# Fitting a minibinder to a helix and strand of an AsnC family regulator

The surface this binder covers on its target, an AsnC family transcriptional regulator from Pseudomonadota, consists mainly of a helix and a neighbouring strand. The helix presents hydrophobic side chains among polar ones, while the strand offers backbone groups for hydrogen bonding. The 94-residue minibinder lays its second helix against the target helix and pairs its second strand with the target strand.

Target sequence: MKKIVKLDELDRRIVSELQQDGGLSNAELAERVGSTGPSCWRRVRQLEETGVLRATVRLADPRLLGHGVNVLCNVRLRNHDPETSRRFIDFIDSEARIMECYSMSGEWDYLMRVVASDVADYEDFLLHRLLTHPVVANAASHFALSIAKYKTALPIFTEH

Starting binder sequence: SLFDLEIKDIGKGEDDILSKEDKKEITEEVKKILEEAKTLSELVRRVMEVLLSFGGFEVELDKDKGEMKFVVDGELEFVFKEKKNGSLDELFKQ

Folding the sequences together gives this model.
Amino acid sequence: MKKIVKLDELDRRIVSELQQDGGLSNAELAERVGSTGPSCWRRVRQLEETGVLRATVRLADPRLLGHGVNVLCNVRLRNHDPETSRRFIDFIDSEARIMECYSMSGEWDYLMRVVASDVADYEDFLLHRLLTHPVVANAASHFALSIAKYKTALPIFTEH
Amino acid sequence: SLFDLEIKDIGKGEDDILSKEDKKEITEEVKKILEEAKTLSELVRRVMEVLLSFGGFEVELDKDKGEMKFVVDGELEFVFKEKKNGSLDELFKQ
Repeated sequence: MKKIVKLDELDRRIVSELQQDGGLSNAELAERVGSTGPSCWRRVRQLEETGVLRATVRLADPRLLGHGVNVLCNVRLRNHDPETSRRFIDFIDSEARIMECYSMSGEWDYLMRVVASDVADYEDFLLHRLLTHPVVANAASHFALSIAKYKTALPIFTEH
Repeated sequence: SLFDLEIKDIGKGEDDILSKEDKKEITEEVKKILEEAKTLSELVRRVMEVLLSFGGFEVELDKDKGEMKFVVDGELEFVFKEKKNGSLDELFKQ
């Protein structure tokens, strides 16, 4: 069982600010959360050591990078043998167009979010990568017409 | 043609997103593509391109049943059934 990290109010404010701008210096962070640079430095190190704070990355605009198609794809595998699942996981790790993949409850085994440049690129993924894979039995694709909301910052709730 | 095609209007009538004219136009284009396409890849790509120009759609391919189902806005359904053995596996080689 993963150990829950104990966060006080200042830690929660720090995590909230750093999820919005991971490039803040300790001095800038201190100003925003009402603390000091050394205090923020210690707390950020602790949050990193425990794994509450992970890597810092820049977000890119998918449209400006030419990812014009966004598809939610349900997948059913031929069976539930552990080797079948392992082979499918190896496949999703190898395919750059798969952005997210969730093991699902219900009639489908996985739900994936797939990006592609256009319909022809998605067709290539679907027919020549996914459906040609021997462990895949069935796939259902739903094209997203737009992205109404996309957010990486997790909500930070008041702890009791 | 590679497939038998079943077409169903599964909409609810006058409140549909697709007009009667849209449904007719989509149907004519899909039938034309079925007659012209020489490979599974060409068929699927061209059908998806037409459907996306009219709106949202979903596509399900079932390898064991030999079926492909496209549904436009939950209102117009195209079911492609492979003629010979009921499996898409042979067509992936094309």

Every structure and effect described here is a computed prediction, not a measurement. Each mutant is built on and compared with the template, meaning the best design so far, and all mutations are in the binder.

## The second helix and the paired strand

With Met48Leu, predicted binding deteriorates relative to the template. Met48, in the binder's second helix, lies against the target's Val119, Glu123 and Phe143. Leucine keeps the hydrophobic partners but loses Glu123, and binder Leu52 now touches Val119. The longer, more flexible methionine probably fits this space better, and it stays.

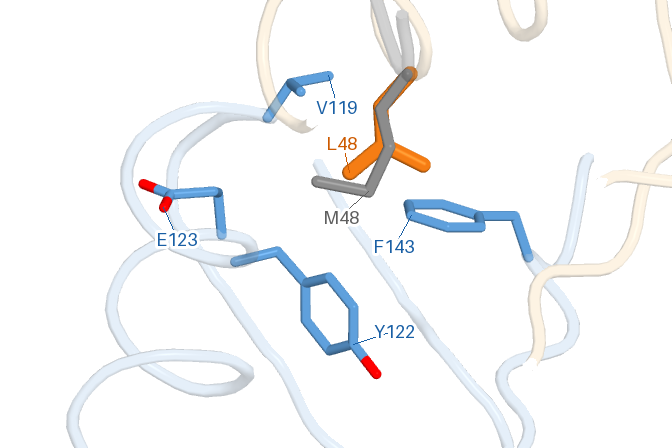
Met48Leu near target Val119, Tyr122, Glu123 and Phe143, with the old side chain in gray, the new one in orange and target residues in blue. These views use one predicted model apiece and draw its polar contacts as dashes; only those that persist from model to model count as bonds in the text.

The predicted verdict on Val59Asn is steady binding. Val59, in the binder's second strand, pairs through its backbone with target Ser141 and also rests against that residue. Asparagine preserves the pairing and replaces the packing with extra hydrogen bonds to Ser141. These may only repay the cost of taking an amide out of water. The template keeps valine.

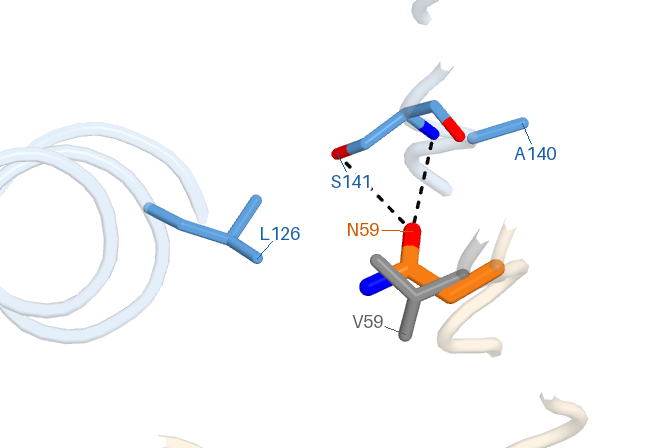
Val59Asn beside target Leu126, Ala140 and Ser141.

Leu40Glu is computed to bind the target more weakly. Leu40, in the binder's second helix, meets target Leu127, whereas glutamate finds no consistent partner on the target. A carboxylate is a poor match for a leucine side chain, so the lost hydrophobic contact is the likely cause. Leu40 remains.

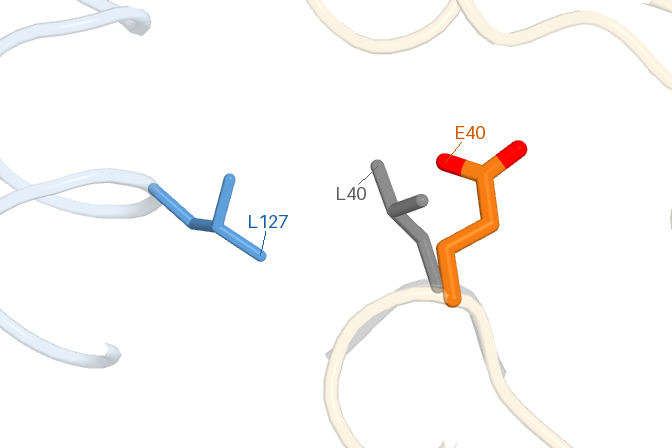
Leu40Glu beside target Leu127.

With Val59Leu, predicted binding persists unchanged. The backbone bond to target Ser141 survives, although the side chain no longer rests on it, and binder Arg45 loses its contact with target Glu123. Valine, asparagine and leucine fare alike, which suggests that this position works mainly through its backbone. The mutation is not carried forward.

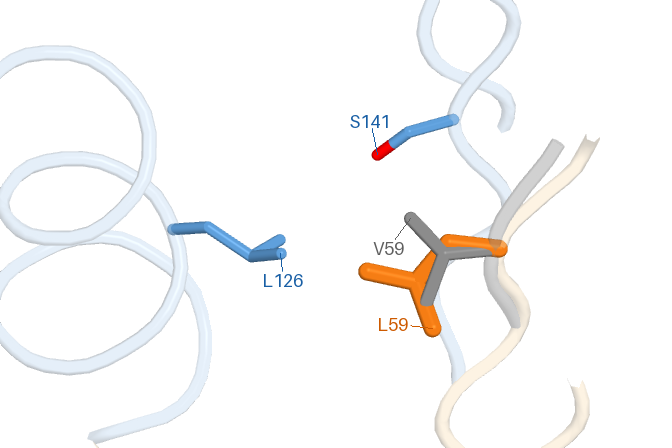
Val59Leu with target Leu126 and Ser141.

For Glu58Asp, the modelled verdict is steady binding. At this binder strand position, both acids touch target His142 and form a hydrogen bond with it. The contact apparently tolerates a side chain shorter by one methylene group, and the template stays as it is.

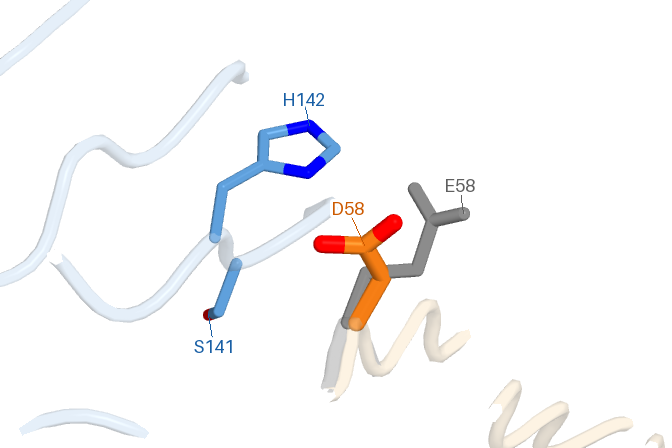
Glu58Asp next to target Ser141 and His142.

## The strand and its flanking loops

Lys63Ala gives much weaker computed binding. From the loop after the binder's strand, Lys63 lies against target Leu131 and donates hydrogen bonds to the backbone of Leu131, His133 and Val136. Alanine retains only the backbone pairing with target Ala137.

The end of a helix typically exposes carbonyl oxygens, which suit lysine's positively charged tip. That benefit seems to outweigh any repulsion from the nearby target Arg78, and Lys63 is kept.

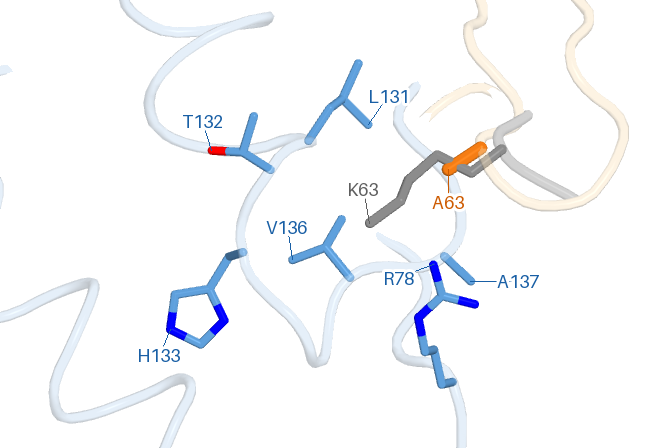
Lys63Ala among target Arg78, Leu131, Thr132, His133, Val136 and Ala137.

Gly56Met leaves predicted binding about where it was. Gly56, in the loop before the binder's strand, only grazes target Leu145, while methionine settles against it. The added contact may be too peripheral to matter, or may be offset by the cost of ordering a flexible side chain. Glycine stays.

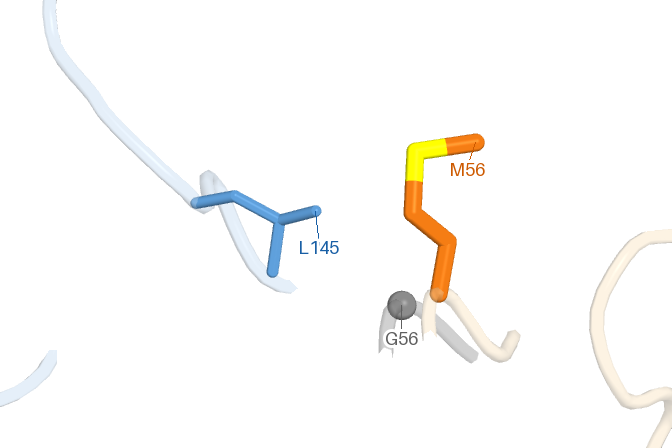
Gly56Met beside target Leu145.

The verdict on Leu61Arg/Asp62Asn is greatly worsened predicted binding. Like the leucine it replaces in the binder's strand, Arg61 touches target Leu131 and pairs with the backbone of target Ala139, but it brings a charge into hydrophobic surroundings. Meanwhile, binder Asp62's hydrogen bond and packing with target Asn138 give way to a glancing contact. Either change could be costly, and this mutant cannot separate them. Neither is retained.

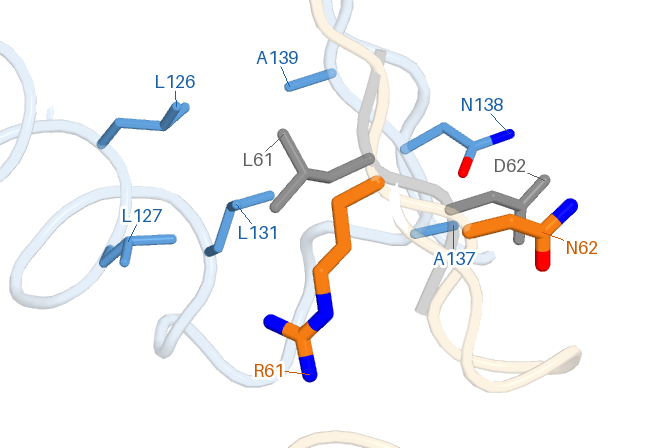
Leu61Arg/Asp62Asn with target Leu126, Leu127, Leu131, Ala137, Asn138 and Ala139.

Glu58Thr/Leu61Ile is computed to bind more tightly and becomes the template. Thr58 still touches target His142, though without the glutamate's hydrogen bond. Ile61 keeps leucine's contacts with target Leu131 and Ala139, and binder Leu52 loses touch with target Phe143.

These contacts do not explain the gain. Threonine and isoleucine both branch at the beta carbon, a shape that favors strands, so they may steady the pairing. Neither mutation can be credited alone.

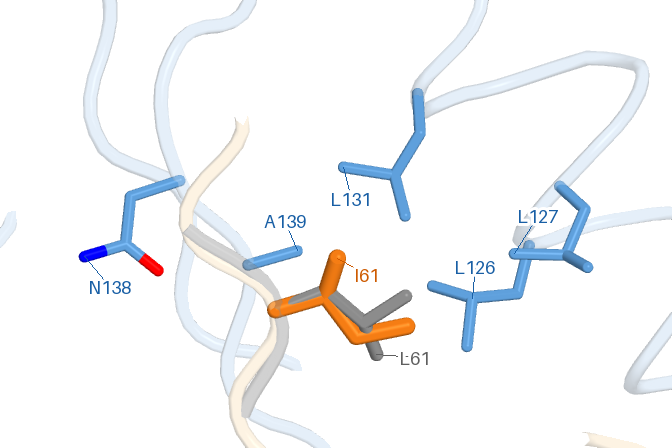
Leu61Ile among target Leu126, Leu127, Leu131, Asn138 and Ala139.

With Ile61Ser, predicted binding deteriorates relative to the new template. Serine still touches target Leu131 and pairs with Ala139, but the adjacent binder Glu60 loses its hydrogen bond and packing with target Asn138. A small polar side chain probably fills this hydrophobic site poorly and may loosen the strand around it. Ile61 stays.

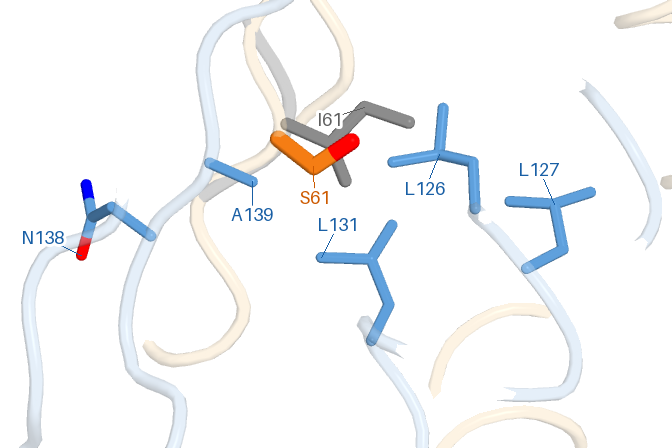
Ile61Ser among target Leu126, Leu127, Leu131, Asn138 and Ala139.

## Polar contacts and the binder's helices

For Ser41Thr, the modelled verdict is worsened binding. In the template's second helix, Ser41 forms a hydrogen bond with target Glu123. Threonine bonds to target His128 instead, and binder Leu52 gains a contact with target Val119. The added methyl group may turn the hydroxyl away from a more useful, charged partner. Serine is kept.

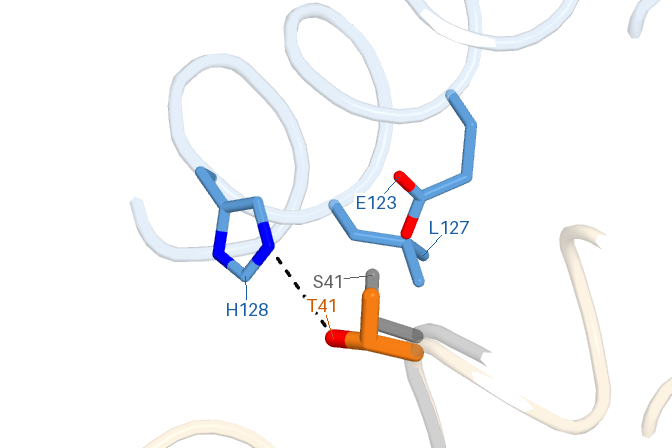
Ser41Thr near target Glu123, Leu127 and His128.

Computed binding is essentially unaltered by Asp64Glu. Either acid in this binder loop forms a salt bridge with target Arg78, and the longer glutamate also reaches target Ala137. The charge pairing seems indifferent to the extra length, and the template retains aspartate.

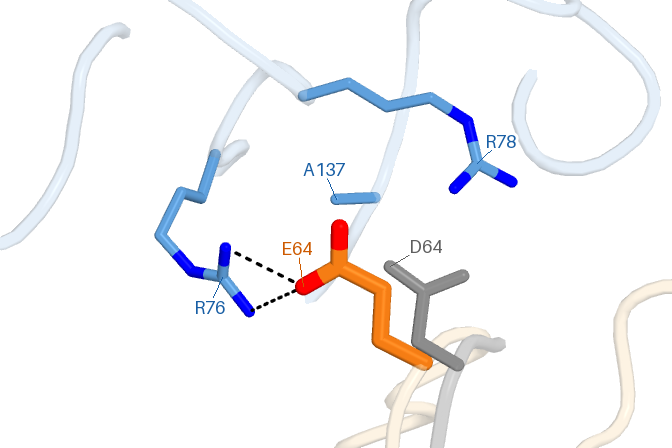
Asp64Glu with target Arg76, Arg78 and Ala137.

With Thr58Ser, predicted binding persists much as before. Serine touches target His142 just as threonine does. Beta branching at binder position 58 therefore looks dispensable, which hints that Ile61 matters more in the earlier pair, although removing the glutamate may also have helped. Thr58 stays.

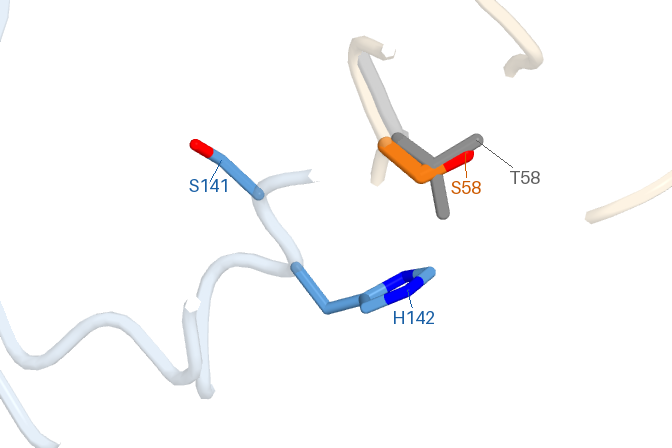
Thr58Ser next to target Ser141 and His142.

The predicted verdict on Arg45Trp/Asp62Leu is far worse binding. Arg45, in the binder's second helix, lies against target Ala120 and Glu123. Tryptophan keeps only Glu123 and has no positive charge to complement it. In the binder's strand, Leu62 touches target Asn138 but cannot make aspartate's hydrogen bond.

Elsewhere, binder Glu49 parts from target Val119 and binder Glu60 from Asn138, while binder Val59 gains packing against target Ser141. Both helix and strand are disturbed, so the loss cannot be assigned to one mutation. Both are dropped.

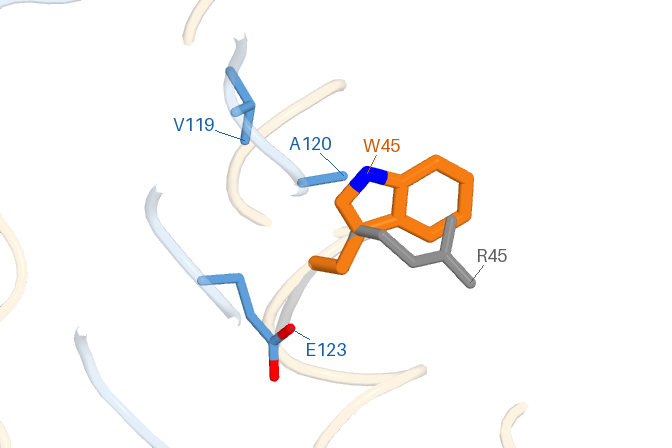
Arg45Trp near target Val119, Ala120 and Glu123.

Phe92Ile gives tighter computed binding and is carried forward. Phe92, in the binder's third helix, rests on target Leu127 and Leu131. Isoleucine contacts Leu131 and Thr132 instead, and binder Glu60 no longer touches target Trp108. The smaller aliphatic side chain may fit the end of the target helix more comfortably than a rigid ring.

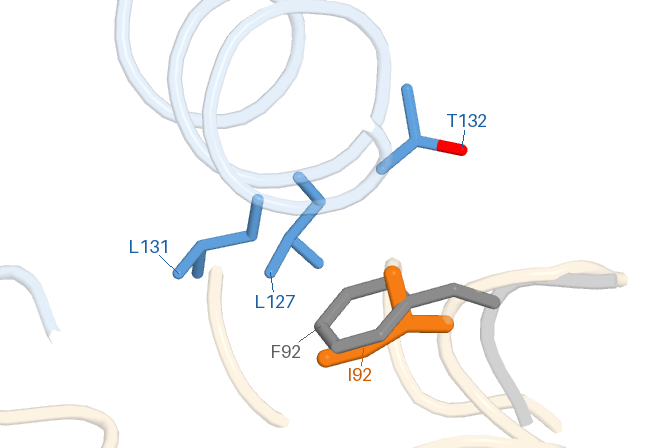
Phe92Ile beside target Leu127, Leu131 and Thr132.

## The interface as a whole

The best design in the series is Glu58Thr/Leu61Ile/Phe92Ile, which is predicted to bind far better than the starting binder.

Its sequence: SLFDLEIKDIGKGEDDILSKEDKKEITEEVKKILEEAKTLSELVRRVMEVLLSFGGFTVEIDKDKGEMKFVVDGELEFVFKEKKNGSLDELIKQ

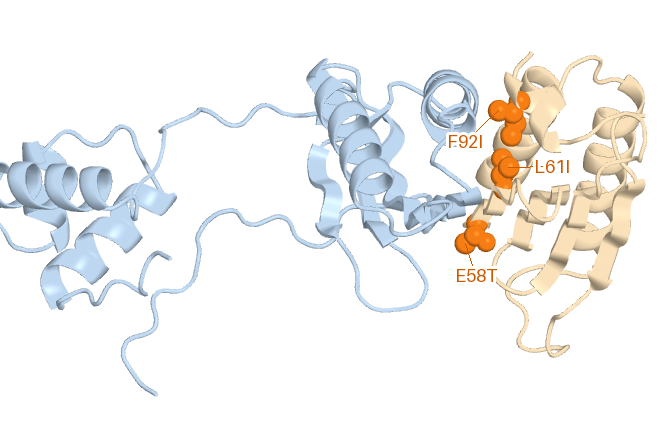
The whole final complex, with the target in pale blue, the binder in pale orange and the side chains of Glu58Thr/Leu61Ile/Phe92Ile as orange spheres.

Along the target helix, the predictions favor hydrophobic side chains of suitable shape: binder Leu40 against target Leu127, binder Met48 against target Val119 and Phe143, and isoleucines at binder positions 61 and 92 around target Leu131. They also favor particular polar contacts, notably binder Lys63 reaching the target backbone at the end of that helix and binder Ser41 bonding to target Glu123.

Along the target strand, the favored design pairs through the backbone of binder residues 59, 61 and 63. Binder positions 56, 58, 59 and 64 tolerate the alternatives tried, and added contacts there bring no clear predicted gain.

The predictions argue against an acid at binder position 40, threonine at 41, leucine at 48, a small polar residue at 61 and truncation of Lys63. Arginine at 61, tryptophan at 45 and replacement of Asp62 also look best avoided, although the evidence against them comes only from paired mutations.